The target is the Hit-like protein involved in cell-cycle regulation.

Target sequence: MINDEVSTMDNCIFCKIVAGQIPSAKVYEDHETFAFLDIAPANKGHCLVVPKKHMATVEEAAPEALAAMMRAAKKVARAISSAQGNTAYNIVVNNGREAGQIVFHLHLHVIPRYADDELVIDWERAKRRAKYASGEIEQVRLAIGKFL

Starting binder sequence: MDERLVKFLKESIEFMNEDPSPSDMAKKFEKLTKKYGLSKEDLKEILKDNEEAVEQFEDLINAGHVLYAILYLVAIVKDNPEKFKEVFQ

Modelled complex:
């Protein structure tokens, strides 16, 4: 499996950004994390926070790496708000292809939100919500609990 | 490799070596693809022998991240001069 990770690193766009092989609008860096502006942002100031090490998904990341990413995202979100004047933001992880993950290098989206920005990234505005049948929510709760 | 692709790659790499802003890169790549009449299928041909890279390129294109797709493609070429000797002559 080591060769697969090295091969993925060699062909990963975010690894190339972290290494400086692809130019980026870097806004933050420490020994574990790298953050840069998305060049096709959802709102101006949209930032991506990534681990410097290649990790494809949340499942591949040690808890410490996830914590470092969130600490960096918190700092970045505060800096964005100070510069852009937003009072709200989303922190989003698309984990897995069905959740919309396109680049398989773990990343957090930090998206500044503005009054009436018309950006829709929540299920409250989606056409569909799932519904539980009578007693089903408890059955689902128990089933999930078996693996925790 | 198609002469149009070689010219596109040479100019793109030369421009990226100038350390341009993301906005300037977007404008340049749009100009170059138009100048040489290159489609996404033409650009994908550059990566044909690297299935993982083709998949990443296609995923970026299908998601509407055209600039990232082109940046990725150019970076792959820059990292593999032995495979792309025509570009570096």
């Amino acid at each position: 499996m080591i060769n697969d990770e090295v091969s993925t690193m060699d062909n990963c766009i975010f690894c190339k950004i972290v290494a400086g092989q692809i130019p980026s609008a870097k806004v933050y860096e420490d020994h574990e994390t790298f953050a840069f502006l998305d060049i096709a942002p959802a709102n101006k100031g949209h930032c991506l926070v990534v681990p410097k090490k290649h990790m494809a998904t949340v499942e591949e990341a040690a808890p410490e790496a996830l914590a470092a990413m969130m600490r960096a995202a918190k700092k970045v979100a505060r800096a964005i708000s100070s510069a852009q004047g937003n009072t709200a933001y989303n922190i989003v992880v698309n984990n897995g292809r069905e959740a919309g993950q396109i680049v398989f290098h773990l990343h957090l989206h930090v998206i500044p939100r503005y009054a009436d920005d018309e950006l829709v990234i929540d299920w409250e505005r989606a056409k569909r919500r799932a519904k539980y049948a009578s007693g089903e929510i408890e059955q689902v709760r128990l089933a999930i609990g078996k693996f925790l | 490799m198609d002469e149009r692709l070689v010219k596109f790659l040479k100019e793109s790499i030369e421009f990226m070596n100038e350390d341009p802003s993301p906005s300037d890169m977007a404008k340049k790549f749009e100009k170059l693809t138009k100048k040489y009449g290159l489609s996404k299928e033409d650009l994908k041909e550059i990566l044909k022998d690297n299935e993982e890279a083709v998949e990443q390129f296609e995923d970026l294109i299908n998601a509407g991240h055209v600039l990232y797709a082109i940046l990725y493609l150019v970076a792959i070429v820059k990292d593999n001069p032995e495979k792309f000797k025509e570009v570096f002559q």

All structures and binding effects described here come from computation, not from measurement.

Trial 1 tests L71H, in the binder's fifth helix, and the swap badly hurts predicted binding. The leucine rests against target I22. Histidine still reaches that residue, but it sets a polar ring against a hydrocarbon side chain, probably a poor match. Elsewhere, binder M25 loses target P23 and binder L67 loses target I39. The starting design remains the running best.

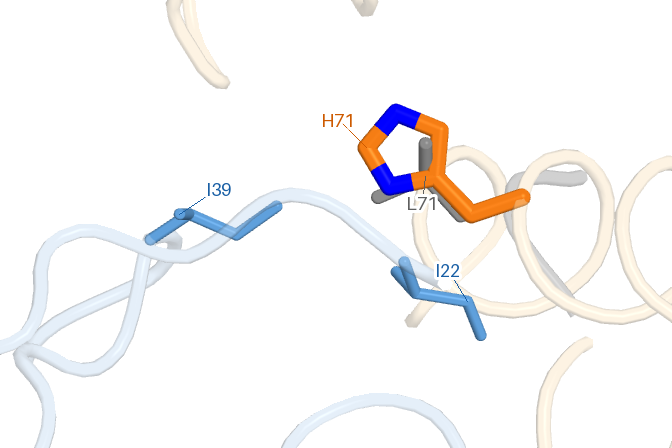
L71H is shown beside target I22 and I39, with the old side chain in gray, the new one in orange and target residues in blue. Here and below, any dashes link polar atoms that lie close in one sampled model; the text counts only contacts that most of the models share.

Trial 2 tries P22I, in the binder's second helix; binding rises, according to the model. Proline only grazes target A25 and I39, whereas isoleucine settles against both and against target S24. Its branched, nonpolar side chain seems to fill space that the proline ring cannot reach. Binder Y68 also gains target I17, while binder A63 slips away from target I102. P22I is carried forward.

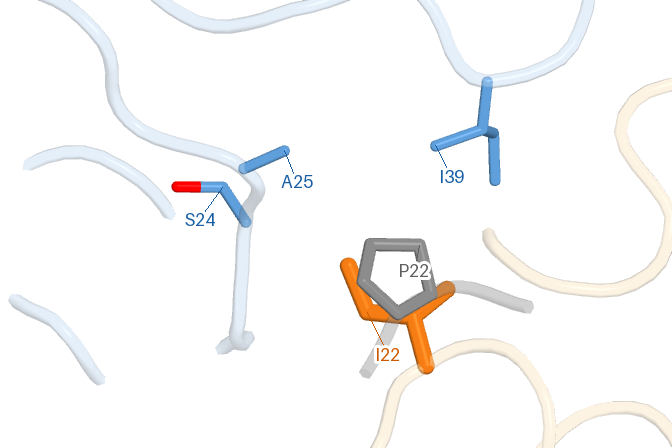
P22I is shown with target S24, A25 and I39.

After Y68W in trial 3, the binder shows a predicted gain in affinity over the running best. On the fifth helix, the tyrosine lies against target I13, I17, I22 and I39. Tryptophan keeps I13 and I39 and trades the others for target F14, F36, D38 and L48. The larger ring system probably covers this mostly hydrophobic patch more fully, shielding more of it from water. Y68W joins the running best.

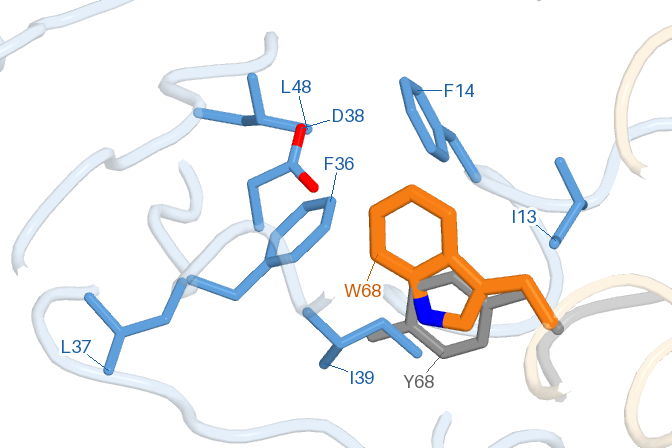
Y68W is shown with target I13, F14, F36, L37, D38, I39 and L48.

Trial 4 evaluates D59S and A63G, both in the binder's fourth helix, which together neither help nor hurt predicted binding. Serine gives up the aspartate's salt bridge to target R97 and only brushes target I102. Glycine, like the alanine before it, hardly meets I102. The salt bridge may be worth little, as is common for charge pairs exposed to water, though the paired swaps obscure its separate effect. Neither is kept.

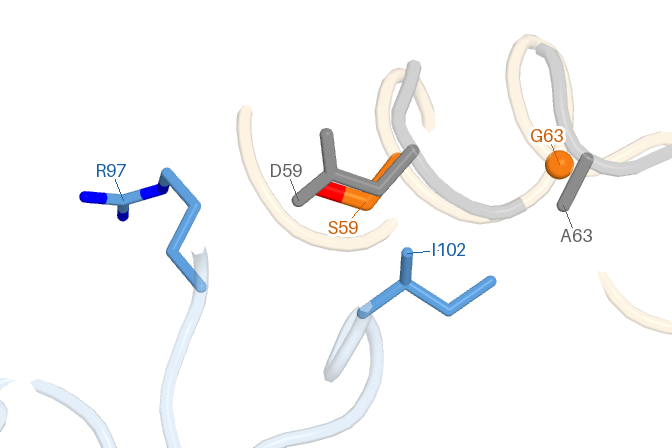
D59S and A63G are shown with target R97 and I102.

Trial 5 tries S21T, in a binder loop, and modelled binding holds steady. Neither serine nor threonine makes a lasting contact with the target, so the added methyl group presumably has nothing to engage. The running best keeps S21.

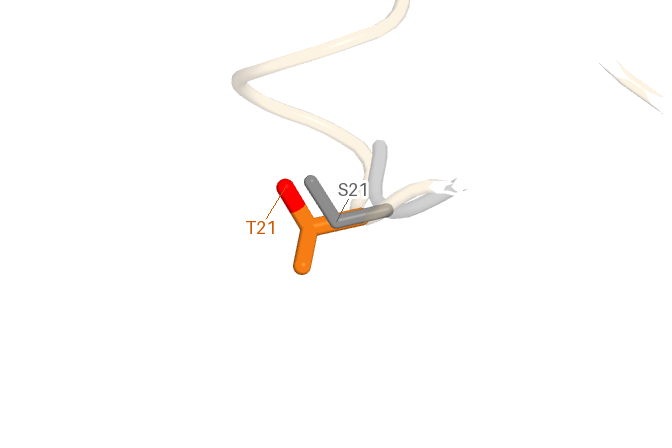
S21T is shown with no target residue close enough to be drawn.

With A53S in trial 6, the binder is expected to lose affinity relative to the running best. The alanine, in the fourth helix, skims target N11, and serine forms a hydrogen bond to it. Meanwhile, binder Q56 loses its hydrogen bond to the backbone of target I102. A new bond need not be a net gain: this one may fail to repay both that loss and the cost of stripping water from the hydroxyl. The swap is dropped.

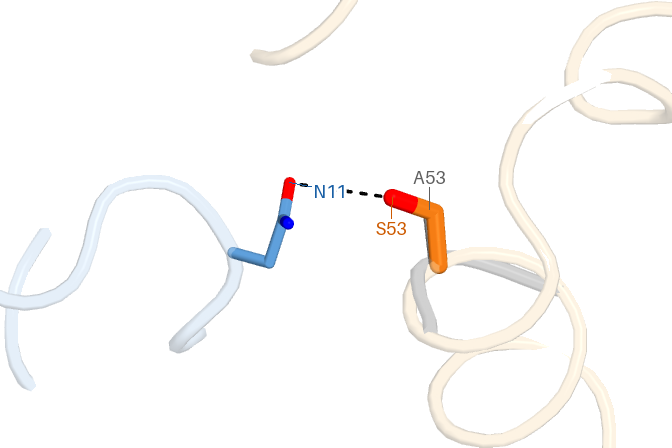
A53S is shown with target N11.

Trial 7 evaluates L67F, in the binder's fifth helix, which hurts predicted binding severely. Both leucine and phenylalanine lean on target I39, so the differences lie nearby. Binder L60 loses target I13 and binder Y72 loses target K16, although binder A63 gains target I102. One reading is that the bulky ring disturbs how the neighbouring side chains sit. L67 stays.

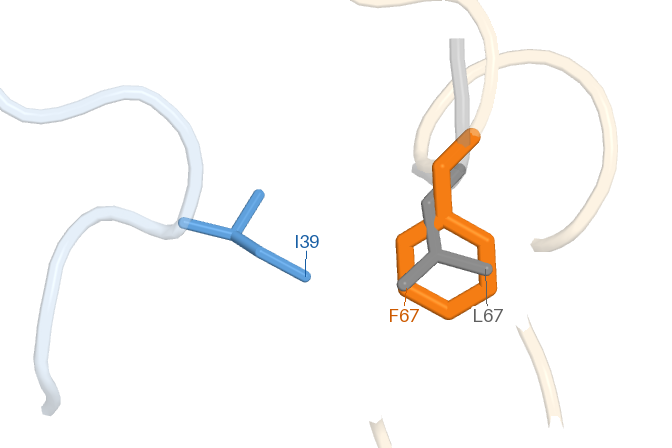
L67F is shown with target I39.

Trial 8 tries N50D, in the loop before the binder's fourth helix; computed binding drops. The asparagine hydrogen-bonds to target N11, while the aspartate here makes only a glancing contact, and binder I76 comes away from target K16. The swap preserves shape but adds a negative charge and removes a hydrogen-bond donor, which suggests that a neutral amide suits this spot better. It is not kept.

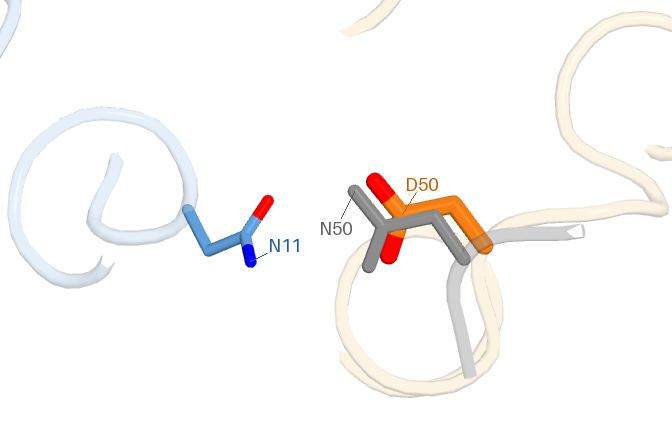
N50D is shown with target N11.

After Y72P in trial 9, the binder shows a large loss in predicted affinity. From the fifth helix, the tyrosine hydrogen-bonds to the backbone of target N11 and lies along target N11, I13 and K16. Proline retains only I13 and, lacking a backbone NH, may also distort the helix. Binder N50 loses its bond to target N11, and binder I22 leaves target S24 and A25. New contacts from the fourth helix to target R97 and I102 apparently do not compensate. Y72 stays.

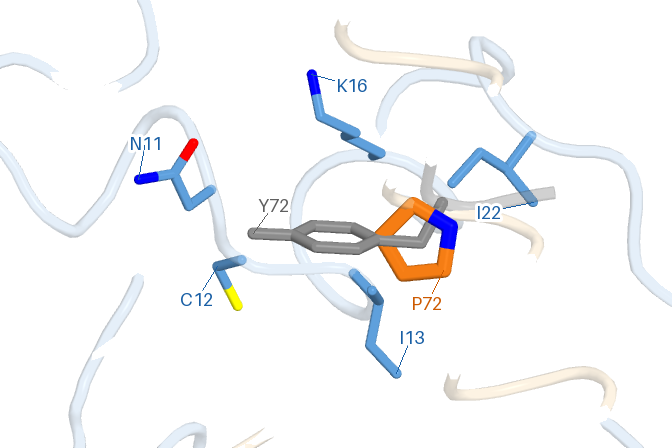
Y72P is shown with target N11, C12, I13, K16 and I22.

Trial 10 evaluates N50D together with L67K, a pair that greatly hurts predicted binding. This time the aspartate keeps the hydrogen bond to target N11, and the lysine still touches target I39. However, binder W68 loses target F14 and L48, and binder L60 loses target I13, despite gains that include a hydrogen bond from W68 to target D38. The pair fares worse than N50D alone, hinting that a long, charged side chain is unwelcome beside the nonpolar I39. Both swaps are dropped.

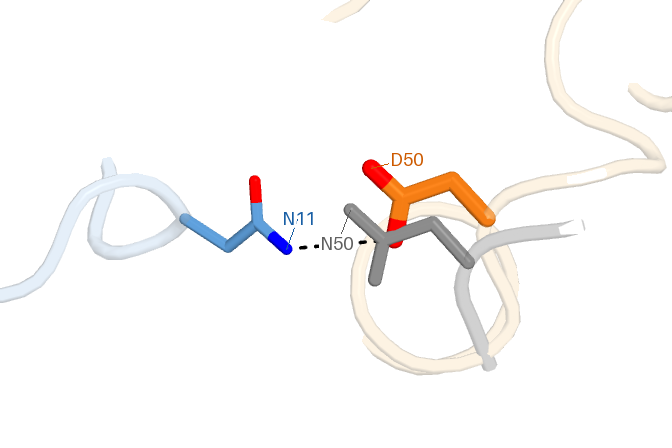
N50D, one swap of the pair, is shown with target N11.

Trial 11 tries Y72I and D79T, both in the binder's fifth helix; binding falls steeply in the model. Isoleucine holds on to target I13 but lacks the tyrosine's contacts with target N11 and K16, including the backbone hydrogen bond. Threonine replaces the salt bridge to K16 with a hydrogen bond and close packing. Among other shifts, binder I76 loses K16 and binder L60 loses I13. The result echoes Y72P, but the blame cannot be divided between these swaps. Neither is kept.

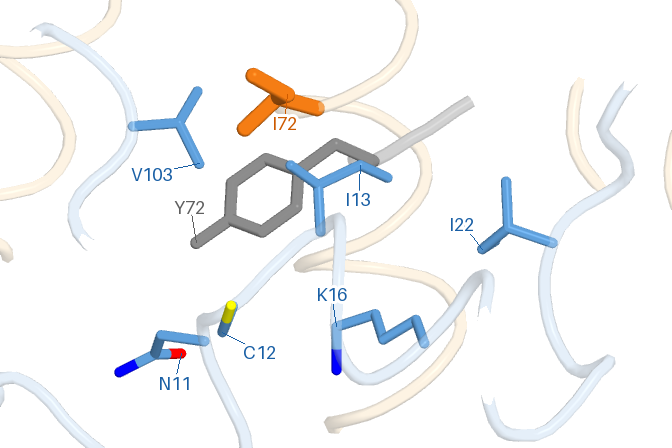
Y72I is shown with target N11, C12, I13, K16, I22 and V103.

With N50Q in trial 12, the binder shows a computed loss in affinity relative to the running best. Glutamine offers the same amide as asparagine on a side chain one carbon longer, yet it loses the bond to target N11 and finds no stable partner on the target. Binder Q56 also loses its bond to target I102, while binder Y72 gains target I22. Length appears to matter here as well as chemistry, and N50 stays.

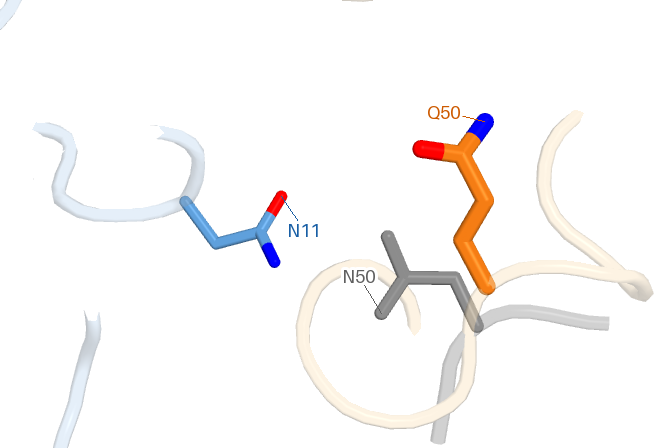
N50Q is shown with target N11.

Trial 13 evaluates W68I, which hurts predicted binding. Isoleucine preserves the contacts with target I13 and I39 but no longer reaches target F14, F36, D38 or L48, and binder L60 loses I13. Being hydrophobic is seemingly not enough at this position, where the breadth of the tryptophan ring also counts. The running best keeps W68.

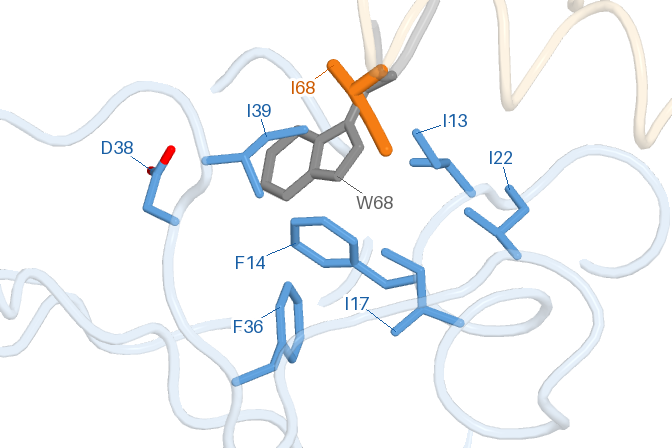
W68I is shown with target I13, F14, I17, I22, F36, D38 and I39.

Trial 14 tries S12G in the binder's first helix and M25A in its second; modelled binding rises. Position 12 has no persistent contact with the target before or after. The methionine touches target P23, and alanine gives that up, while binder I22 gains P23 and releases target A25. Trimming the methionine may let the isoleucine settle differently, but the contacts do not clearly explain the gain, and neither swap can be credited alone. Both are carried forward.

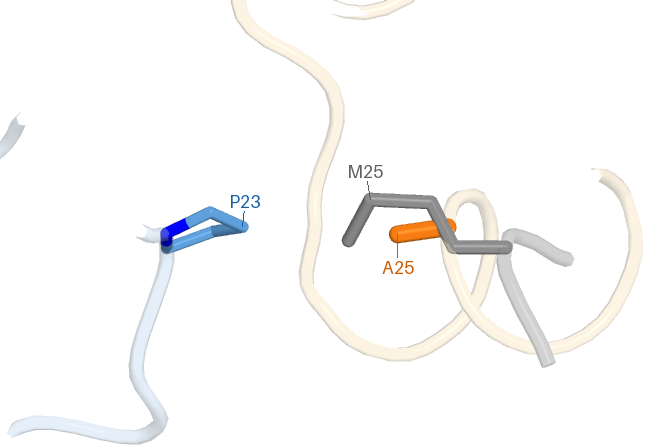
M25A is shown with target P23.

After E52L and A53D in trial 15, the binder is predicted to have less affinity than the running best. In the fourth helix, the glutamate lies against target N11 and hydrogen-bonds to it, with the alanine just within reach. Neither replacement keeps a regular contact with the target. Binder N50 loses N11 too, binder W68 loses target I17, and binder Q56 moves its hydrogen bond from the backbone of target I102 to that of I13. Undoing the polar network around N11 is a plausible cause. The pair is dropped.

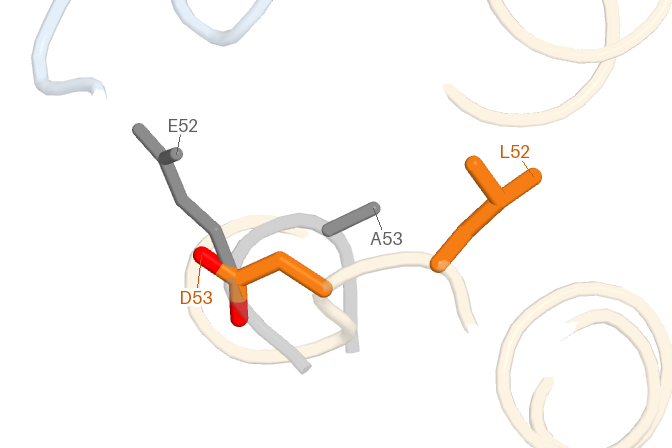
E52L and A53D are shown with the old binder laid onto the new pose and no target residue close enough to be drawn.

Trial 16 evaluates L67P, which leaves predicted binding about the same. Proline meets target I39 as leucine does, and binder D79 gains a hydrogen bond to target Q21. Position 67 lies near the start of the fifth helix, where proline's missing backbone NH usually matters less than it does mid-helix. Set beside phenylalanine and lysine, the result suggests that a fairly compact, nonpolar side chain suffices. The running best keeps L67.

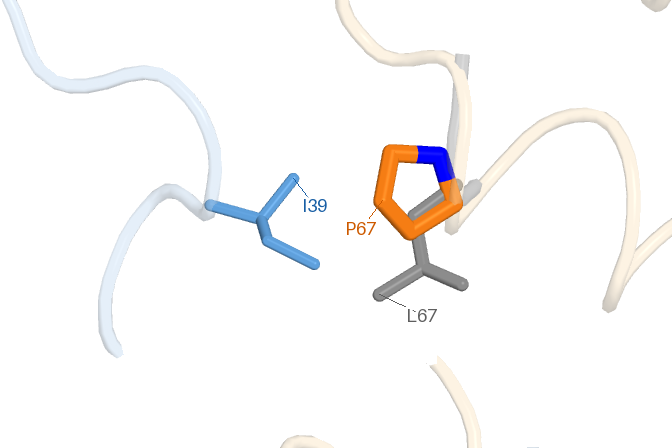
L67P is shown with target I39.

Trial 17 tries W68Y, restoring the starting residue; binding drops, according to the model. Tyrosine keeps target I13, I17 and I39, adds target I22 and hydrogen-bonds to the backbone of target P23, a residue that binder L71 now also touches. It gives up target F14, F36, D38 and L48. In line with trial 3, broad coverage of that patch appears to be worth more than the extra hydrogen bond. W68 stays.

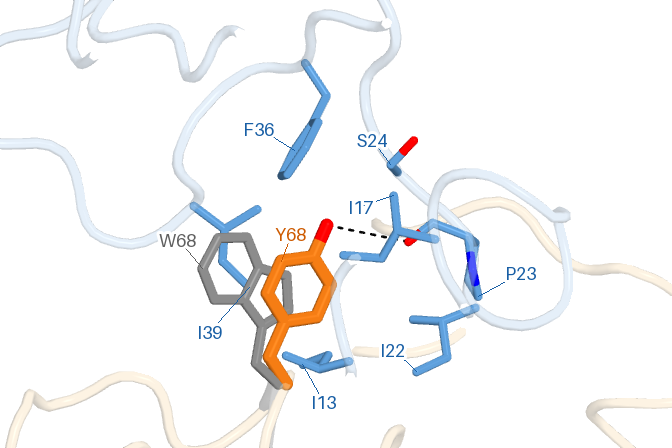
W68Y is shown with target I13, I17, I22, P23, S24, F36 and I39.

The best design overall is the one from trial 14. It carries S12G, P22I, M25A and Y68W, and is predicted to bind far better than the starting design, with a confidently modelled interface.

Final binder sequence: MDERLVKFLKEGIEFMNEDPSISDAAKKFEKLTKKYGLSKEDLKEILKDNEEAVEQFEDLINAGHVLWAILYLVAIVKDNPEKFKEVFQ

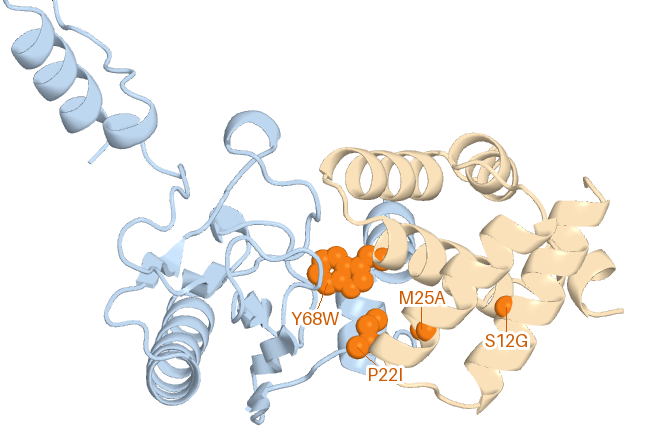
The whole final complex is shown with the target in pale blue, the binder in pale orange and the side chains that differ from the start as orange spheres.

For this target, the predictions favor a hydrophobic core of contacts centred on the binder's fifth helix. Position 68 does best with tryptophan, which spans target I13, F14, I17, F36, D38, I39 and L48. Beside it, they favor a compact nonpolar residue at 67 against target I39, leucine at 71 against target I22, and tyrosine at 72, which combines ring packing with a hydrogen bond to the backbone of target N11. On the second helix, isoleucine at 22 extends the contact, and alanine at 25 is supported only in company with glycine at 12.

Around that core, the predictions favor preserving the hydrogen bonds from binder N50 and E52 to target N11, with alanine at 53. Binder D79 pairs with target K16, though its separate worth is untested, while the salt bridge from binder D59 to target R97 looks dispensable. The changes to avoid are a polar ring at 71, a bulky ring or probably a charge at 67, a smaller side chain at 68 or 72, and even conservative swaps among the residues facing target N11.